The binder covers a largely greasy patch of the target, a Stress-response A/B barrel domain-containing protein from an Actinomycetota bacterium. The binder is a nanobody, a single antibody domain that grips with three loops, CDR1, CDR2 and CDR3. Everything here, structures and outcomes alike, was computed by a prediction model, and none of it has been tested in the laboratory.

Target sequence: MLEHVVLFRLPPGQLAGLDGFISALKQFLGECGDIVESRVVGDLGLRAANDRAYHVMAVIRFEDAASFLDYVGSEAHQTFLRDVIRARNVALAGIQVPSKTLEC

Starting binder sequence: EVQLVESGGGLVQPGGSLRLSCTTSTSLSSFVAMGWYRQAPGKQRELVASIIGETLRRYADSMKGRFTISRDNARNTVFLEMNNLTTEDTAVYYCNAERLLPDGFLEKYWGQGTQVTVSS

A model of the two together, with the target as the first chain:
């Protein structure tokens, strides 16, 4: 199991579009066939705002790295990157991590 | 610039074996995936085998354990060992490499292909 964790930041002056962005992201993820499960949540706003703060987190679980690459190369993903992320100048930061239970 | 150079194709009799090689102009670690596709006349290009990351291997079901993909990081080379070949394996075999960019886009690179012909 692999988790793809992505943070999204809308440009300054575009935060009024945050709910619309979250809806587009959820719709896109619902169209993907390779995803085991996903979770999309907004930032709680506890930190003082600045132009580097992220606004949305997605956690997307895949069976393995092969499923993740199928997702990355899919038409749906490429379209979302082009028409939503790039078109709206959304910044993103992402990592891929093992989907293991945390041990304390 | 990324360049992929295939070698090892040729003519072989049914039941025979071949080893294909693909050497890259850059470190293999710069690619999220490397692999082999093939295209027979009148058919679509199809996955044969790929290595994702360093160790995860994927094979098309039709290869039925006859093919083995491996990599040699020191030589920037990926191999496809093909055993028990049949005439249905006749195709142009293409090396493929994929790079996952920081913005999430996937860049794909292809070699020029090497002909494998299985004939009596």
């Amino acid at each position: 199991m692999l988790e793809h964790v992505v943070l999204f930041r809308l440009p300054p002056g575009q935060l009024a579009g945050l709910d619309g962005f979250i809806s587009a992201l959820k719709q896109f993820l619902g169209e993907c066939g390779d995803i085991v499960e996903s979770r999309v949540v907004g930032d709680l706003g506890l930190r003082a705002a600045n132009d580097r703060a992220y606004h949305v987190m997605a956690v997307i679980r895949f069976e393995d790295a092969a499923s993740f690459l199928d997702y990355v190369g899919s038409e749906a993903h490429q379209t979302f990157l082009r028409d939503v992320i790039r078109a709206r100048n959304v910044a993103l930061a992402g990592i891929q991590v093992p989907s293991k239970t945390l041990e304390c | 610039e990324v360049q992929l150079v295939e070698s090892g194709g040729g003519l072989v009799q049914p039941g025979g074996s071949l080893r294909l090689s693909c050497t890259t102009s850059t470190s293999l670690s710069s690619f999220v995936a490397m692999g082999w596709y093939r295209q027979a006349p009148g058919k679509q290009r199809e996955l044969v085998a790929s290595i994702i990351g360093e160790t995860l291997r994927r094979y098309a079901d039709s290869m039925k354990g006859r093919f083995t993909i491996s990599r040699d990081n020191a030589r920037n080379t990926v191999f496809l060992e093909m055993n028990n070949l049949t005439t249905e394996d006749t195709a142009v075999y293409y090396c493929n490499a994929e790079r996952l960019l920081p913005d999430g886009f996937l860049e794909k690179y292809w070699g020029q292909g090497t002909q494998v012909t299985v004939s009596s």

Residues are numbered sequentially along each chain. On the target, helical residues Ala65, Ala66, Phe68, Leu69, Val72 and Leu81 supply most of the nonpolar surface, with His4 and Leu92 on neighboring strands. Charge sits around it: Asp64 and Asp70 are acidic, Arg82 and Arg86 basic. In the starting model, the binder's Val32, Ile52 and Leu56 lay against the Ala65 to Leu69 stretch, and Arg58 formed a salt bridge with Asp70. From CDR3, Leu100 and Leu106 reached Val72, Phe105 covered Leu81 and Arg86, and Asp103 paired with Arg86. Each candidate below was compared with the working design, the best found so far.

### Trial 1: positions 52, 104 and 106

This candidate put asparagine in place of Ile52, arginine in place of Gly104 and alanine in place of Leu106. With these edits, the overall complex was predicted to be far more loosely bound, so the working design stayed as it was. Ile52, in CDR2, had rested on the target's Ala65, Ala66 and Leu69, and Leu106, in CDR3, on Val72. The new side chains could not be placed reliably. A likely reason is that polar asparagine suited that nonpolar surface poorly, though the three edits cannot be separated.

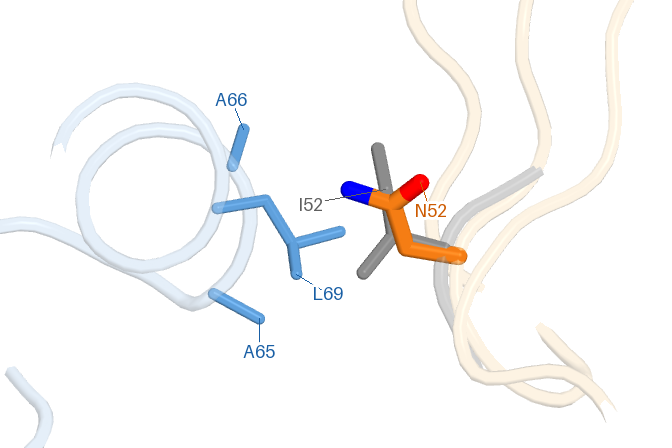
Asparagine in place of Ile52 (orange, old side chain gray), laid onto the earlier design's pose, with target residues Ala65, Ala66 and Leu69 in blue. Throughout, dashed lines are the polar contacts of just the one model drawn; the text goes by what most predictions agree on, which may be fewer bonds.

### Trial 2: positions 56, 104 and 105

The next candidate carried phenylalanine in place of Leu56, alanine in place of Gly104 and isoleucine in place of Phe105. As for this triple edit, the binder ended up with worse predicted binding, and nothing was carried forward. Leu56, in CDR2, had touched the target's Asp64, Ala65 and Ala66; Phe105, in CDR3, had covered Gln78, Leu81 and Arg86. The replacements' contacts were too uncertain to read. Isoleucine may have covered less of that second surface, having no aromatic ring.

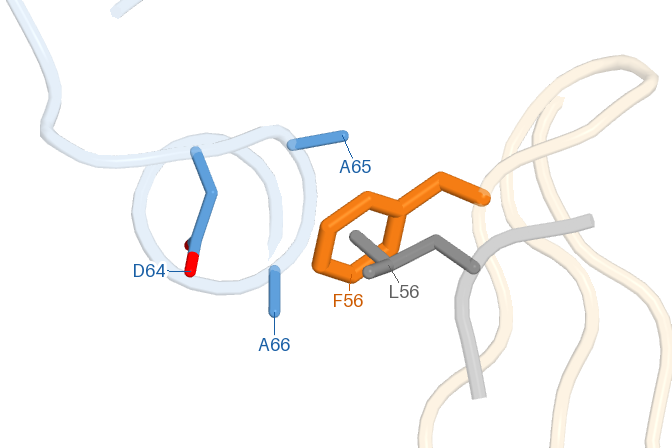
Phenylalanine in place of Leu56, with target residues Asp64, Ala65 and Ala66.

### Trial 3: positions 58 and 105

Here lysine came in place of Arg58 and isoleucine again in place of Phe105. Under this pair of edits, the predicted affinity moved downward, and the working design was kept. Arg58, in CDR2, had lain against the target's Ala66 and formed a salt bridge with Asp70. Lysine keeps the positive charge, so charge alone does not explain the result. The loss of the ring at 105 is again a possible contributor, but the model gave no dependable contacts for either new residue.

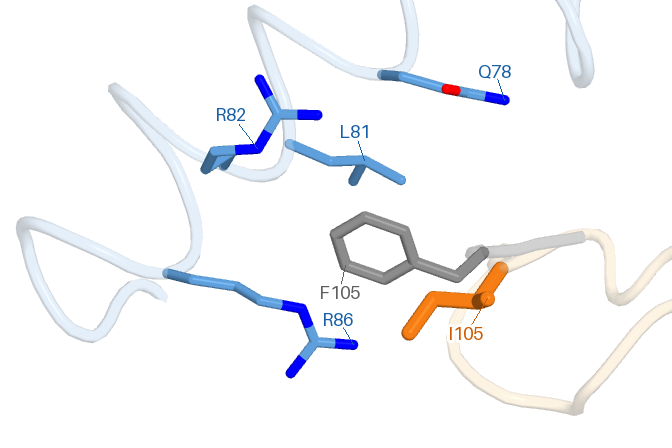
Isoleucine in place of Phe105, with target residues Gln78, Leu81, Arg82 and Arg86.

### Trial 4: positions 58 and 105

This candidate kept lysine in place of Arg58 but tried histidine in place of Phe105. Following these edits, the binder was predicted to bind the target less tightly, so the working design did not change. Histidine has a ring, but a smaller and more polar one than phenylalanine, which may have made it a poorer cover for the target's Leu81. With the new contacts unresolved and lysine present too, that remains a suggestion.

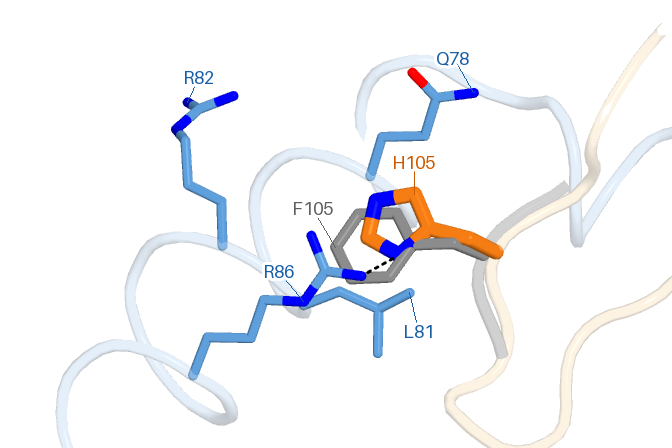
Histidine in place of Phe105, with target residues Gln78, Leu81, Arg82 and Arg86.

### Trial 5: positions 52 and 58

Both edits fell in CDR2: threonine in place of Ile52 and histidine in place of Arg58. Honestly, the double mutant looked like a large step backward in predicted binding, and it was set aside. Ile52 had filled the surface formed by the target's Ala65, Ala66 and Leu69, while Arg58 had paired with Asp70. Threonine is smaller and more polar than isoleucine, which probably hurt, as asparagine may have done there. Histidine's share cannot be told apart, and neither residue was modelled clearly.

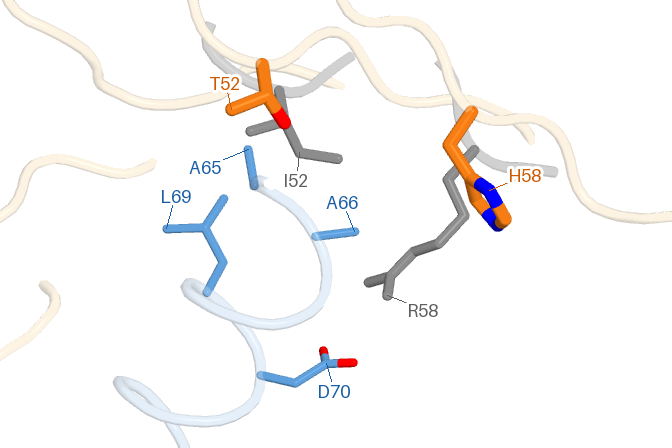
Threonine in place of Ile52 and histidine in place of Arg58, with target residues Ala65, Ala66, Leu69 and Asp70.

### Trial 6: positions 56, 100 and 106

Three leucines changed: methionine in place of Leu56, alanine in place of Leu100 and methionine in place of Leu106. What this variant did to predicted binding, relative to the working design, was reduce it greatly; no edit was kept. Leu100, in CDR3, had sat against the target's Phe68 and Val72. Alanine is much smaller and probably left part of that nonpolar surface uncovered. The two methionines may have contributed, and the uncertain model cannot say how much.

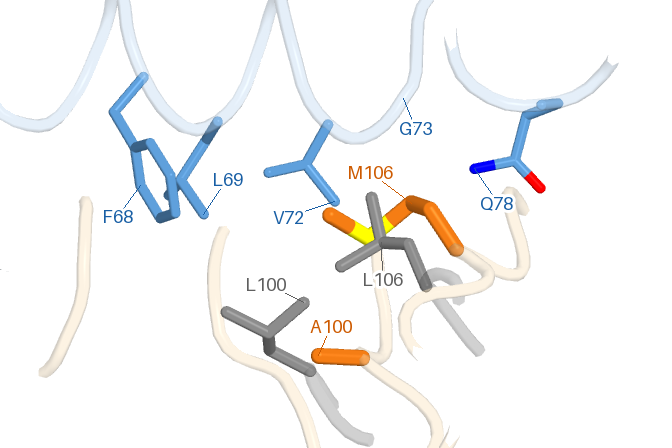
Methionine in place of Leu106 and alanine in place of Leu100, with target residues Phe68, Leu69, Val72, Gly73 and Gln78.

### Trial 7: positions 33 and 58

This candidate placed methionine in place of Ala33, in CDR1, and lysine in place of Arg58. With the two edits, the overall complex seemed more loosely bound in the prediction, and the working design stood. This time the contacts could be followed. Methionine gained a firmer hold on the target's Leu69, where Ala33 had only grazed it. Lysine stayed against Ala66 but lost the salt bridge with Asp70, and the binder's Leu56 lost its contact with Asp64. The missing salt bridge is the likeliest reason, though not an isolated one.

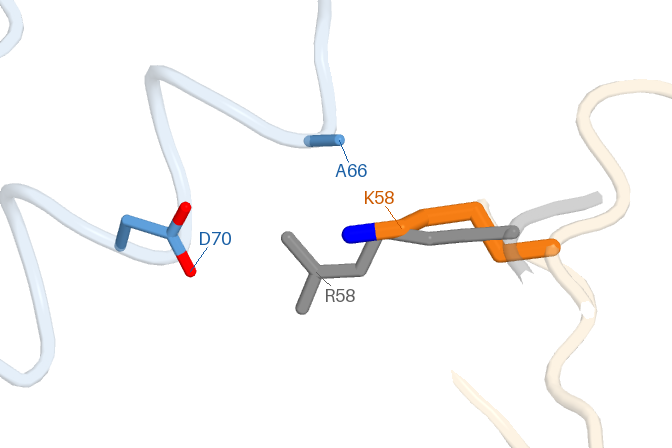
Lysine in place of Arg58, with target residues Ala66 and Asp70.

### Trial 8: positions 104 and 106

In CDR3, alanine came in place of Gly104 and phenylalanine in place of Leu106. As for this pair, the binder ended up binding far worse by prediction, and neither edit was retained. Gly104 had made only slight contact with the target's Val72, His77 and Leu81, while Leu106 had rested on Val72. Phenylalanine is bulkier than leucine and may not have fitted, but the contacts after the change were not clear enough to confirm it.

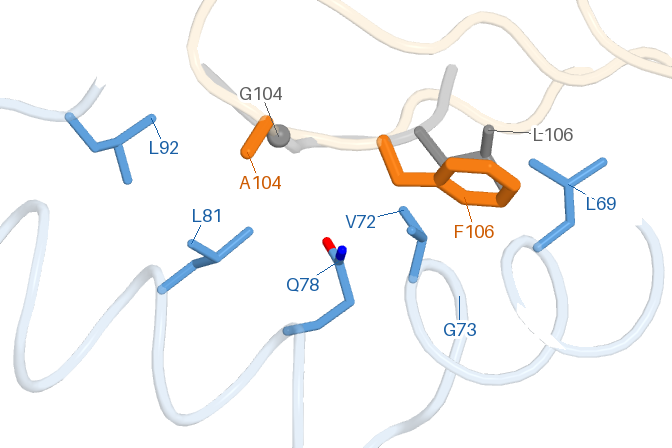
Phenylalanine in place of Leu106 and alanine in place of Gly104, with target residues Leu69, Val72, Gly73, Gln78, Leu81 and Leu92.

### Trial 9: positions 104 and 105

The next candidate combined leucine in place of Gly104 with tyrosine in place of Phe105. Under these edits, the predicted affinity moved upward, and both were carried into the working design. Leucine reached the target's His4 and Leu92, two strand residues that glycine had not touched. Tyrosine kept its contact with Arg86, although those with Gln78 and Leu81 were no longer seen. A plausible reason is the added nonpolar contact from leucine, since glycine has no side chain to offer, but the two edits were not tested apart.

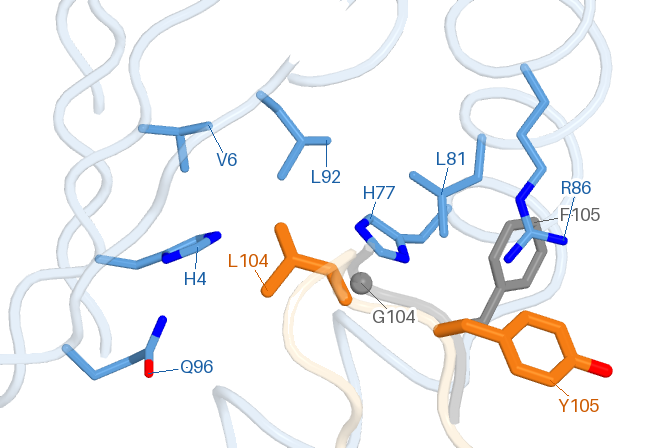
Tyrosine in place of Phe105 and leucine in place of Gly104, with target residues His4, Val6, His77, Leu81, Arg86, Leu92 and Gln96.

### Trial 10: positions 32 and 56

This candidate put alanine in place of Val32, in CDR1, and glutamate in place of Leu56. Following the two edits, the binder was predicted to bind the target more tightly, and both joined the working design. Alanine kept the contact with the target's Leu69. Leu56 had by now only a light touch on Ala65 and Ala66; glutamate's side chain hydrogen-bonded to the backbone of both. It also sat close to Asp64, a like charge that should count against it. The hydrogen bonds probably outweighed that cost.

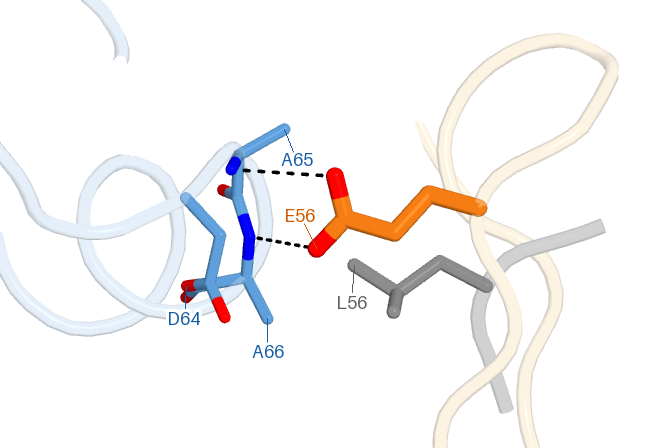
Glutamate in place of Leu56, with target residues Asp64, Ala65 and Ala66.

### Trial 11: positions 33, 56 and 105

Now aspartate came in place of Ala33, tryptophan in place of Glu56 and aspartate in place of Tyr105. Honestly, the triple mutant looked like a large step backward in predicted binding, and the working design was unchanged. Tryptophan could not be expected to replace glutamate's hydrogen bonds to the backbone of the target's Ala65 and Ala66, which may explain part of the loss. Tyr105 had also touched Leu81 and hydrogen-bonded to Arg86. No new contact was modelled with confidence.

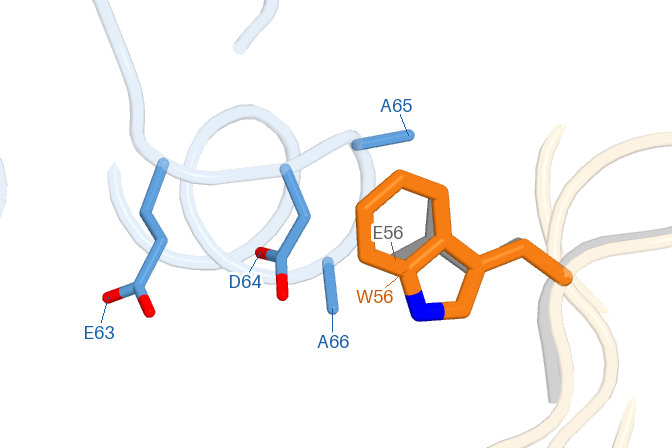
Tryptophan in place of Glu56, laid onto the earlier design's pose, with target residues Glu63, Asp64, Ala65 and Ala66.

### Trial 12: positions 33, 105 and 106

This candidate again had aspartate in place of Ala33, with arginine in place of both Tyr105 and Leu106. What the variant did to predicted binding, relative to the working design, was reduce it greatly, so nothing advanced. Tyr105 had been bonded to the target's Arg86, and an arginine there would bring two positive charges together. That repulsion is a reasonable suspect, as is a charged residue at 106 near nonpolar Leu69 and Val72, but the pose was unreliable.

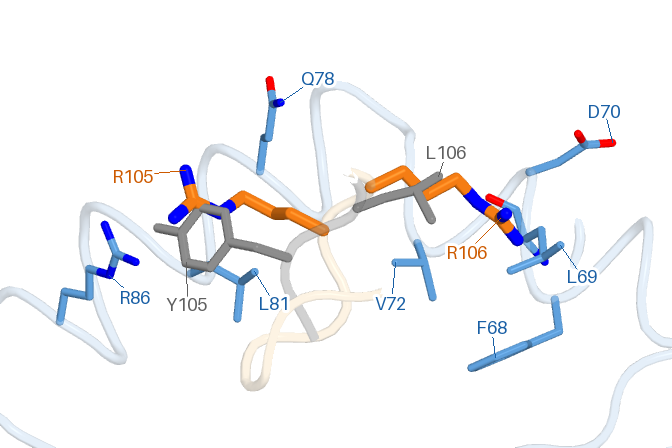
Arginine in place of Tyr105 and of Leu106, laid onto the earlier design's pose, with target residues Phe68, Leu69, Asp70, Val72, Gln78, Leu81 and Arg86.

### Trial 13: positions 56, 103 and 105

Three edits came together: aspartate in place of Glu56, serine in place of Asp103 and histidine in place of Tyr105. With them, the overall complex was predicted to be more loosely bound, and the working design remained. Aspartate, one carbon shorter than glutamate, only brushed the target's Ala65 and lost the backbone hydrogen bonds. Serine gave up the salt bridge with Arg86, and histidine kept Leu81 but not Arg86. The binder's Leu106 gained a contact with Gly73. Losing these polar links probably mattered more than that gain.

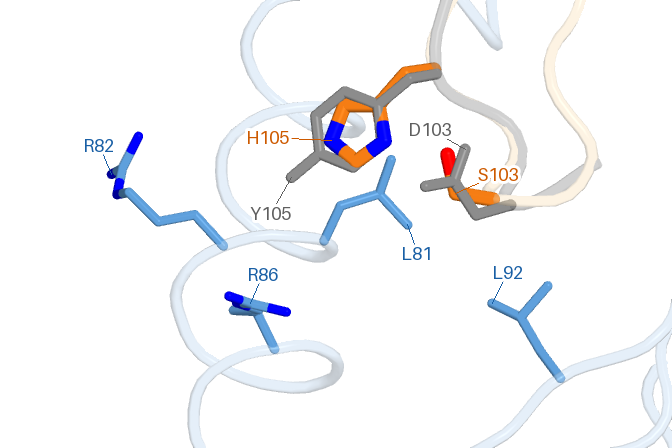
Histidine in place of Tyr105 and serine in place of Asp103, with target residues Leu81, Arg82, Arg86 and Leu92.

### Trial 14: positions 32 and 106

This candidate had phenylalanine in place of Ala32 and isoleucine in place of Leu106. As for these two edits, the binder ended up binding far worse by prediction, and both were dropped. Yet the contacts looked no poorer: phenylalanine met the target's Phe68 as well as Leu69, and isoleucine lay firmly against Val72. The listed contacts therefore do not explain the drop.

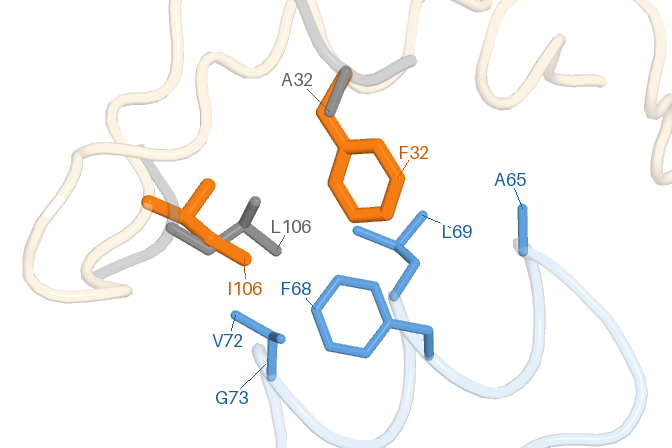
Isoleucine in place of Leu106 and phenylalanine in place of Ala32, with target residues Ala65, Phe68, Leu69, Val72 and Gly73.

### Trial 15: positions 30, 31 and 98

Alanine came in place of Ser30 and leucine in place of Phe31, both in CDR1, and glutamine in place of Glu98, in CDR3. Under the three edits, the predicted affinity moved upward, and all were carried forward. Positions 30 and 31 had no steady contact with the target before or after, and residue 98 only grazed Leu69 in both models. The contacts do not account for the gain, nor show which edit produced it.

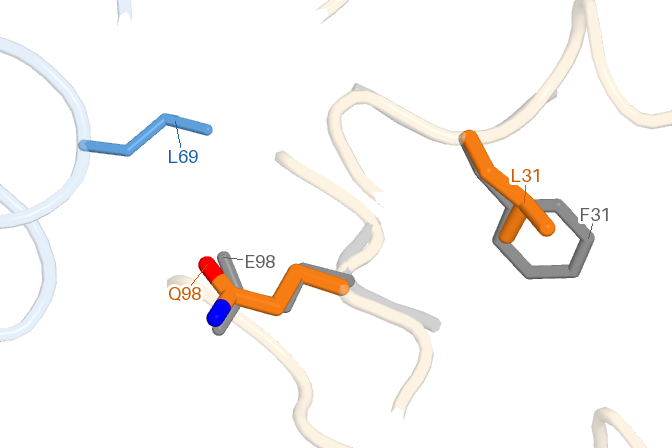
Glutamine in place of Glu98 and leucine in place of Phe31, with target residue Leu69.

### Trial 16: positions 34 and 104

Valine came in place of Met34, in CDR1, and aspartate in place of Leu104. Following these edits, the binder was predicted to bind about as tightly as the working design, which was kept. Position 34 made no steady contact either way. Aspartate still touched the target's Leu92 and exchanged leucine's nonpolar contact with His4 for a hydrogen bond. That trade may have roughly balanced out.

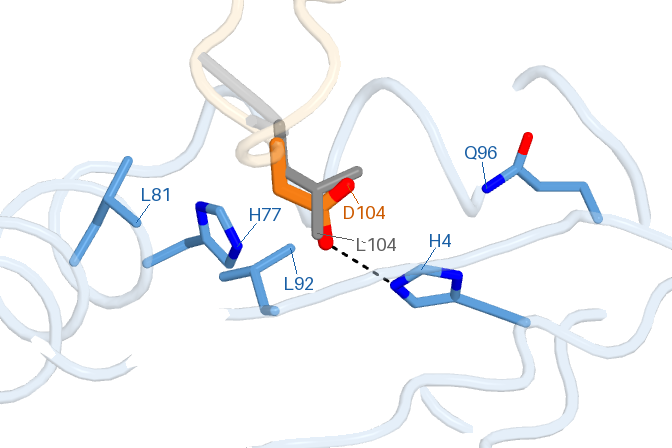
Aspartate in place of Leu104, with target residues His4, His77, Leu81, Leu92 and Gln96.

### Trial 17: positions 52 and 105

This candidate put phenylalanine in place of Ile52 and aspartate in place of Tyr105. Honestly, the double mutant looked like a wash in predicted binding, and the working design was not replaced. Phenylalanine held the same three target residues as isoleucine: Ala65, Ala66 and Leu69. Aspartate lost the contact with Leu81 but formed a salt bridge with Arg86, which probably made up for the tyrosine's lost hydrogen bond.

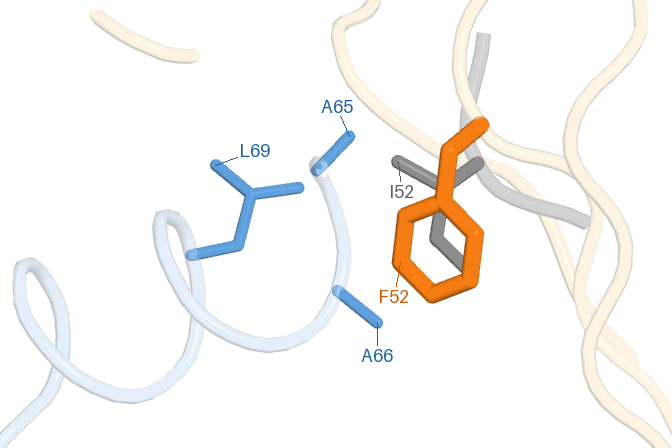
Phenylalanine in place of Ile52, with target residues Ala65, Ala66 and Leu69.

### The final design

The best design overall was the one reached in trial 15, carrying the edits kept from trials 9, 10 and 15. It was predicted to bind far better than the starting design, with an interface modelled at moderate confidence.

Final binder sequence: EVQLVESGGGLVQPGGSLRLSCTTSTSLSALAAMGWYRQAPGKQRELVASIIGETERRYADSMKGRFTISRDNARNTVFLEMNNLTTEDTAVYYCNAQRLLPDLYLEKYWGQGTQVTVSS

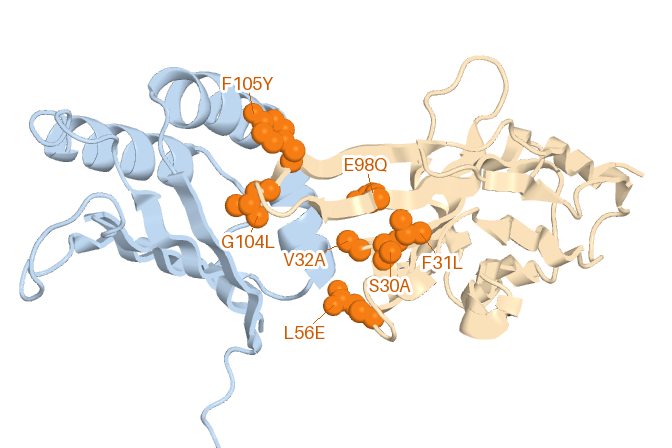
The whole final complex, with the target pale blue, the binder pale orange and the side chains that differ from the start shown as orange spheres.

### What this target wants from a binder

The predictions favor a nonpolar center with polar links around it. At binder position 52, a sizeable nonpolar side chain suited the target's Ala65, Ala66 and Leu69: isoleucine and phenylalanine fared alike, while asparagine and threonine appeared only in much weaker candidates. Leucine looks worth keeping at 100 and 106, against Phe68, Val72 and Gly73. Every replacement there came in a losing combination, though none was tried alone. At 104, leucine reached His4 and Leu92, and aspartate did about as well.

Around that center, glutamate at 56 was favored for its hydrogen bonds to the backbone of Ala65 and Ala66, and shorter aspartate did not keep them. Arginine at 58 should stay to pair with Asp70, since lysine and histidine came only with losses. Position 105 should engage Arg86, through tyrosine or perhaps aspartate; isoleucine, histidine and arginine are better avoided. In CDR1, small alanine served at 32 and 33, and larger or charged replacements appeared only in weaker candidates. The gain from positions 30, 31 and 98 remains unexplained, a reminder that contacts alone do not settle predicted affinity.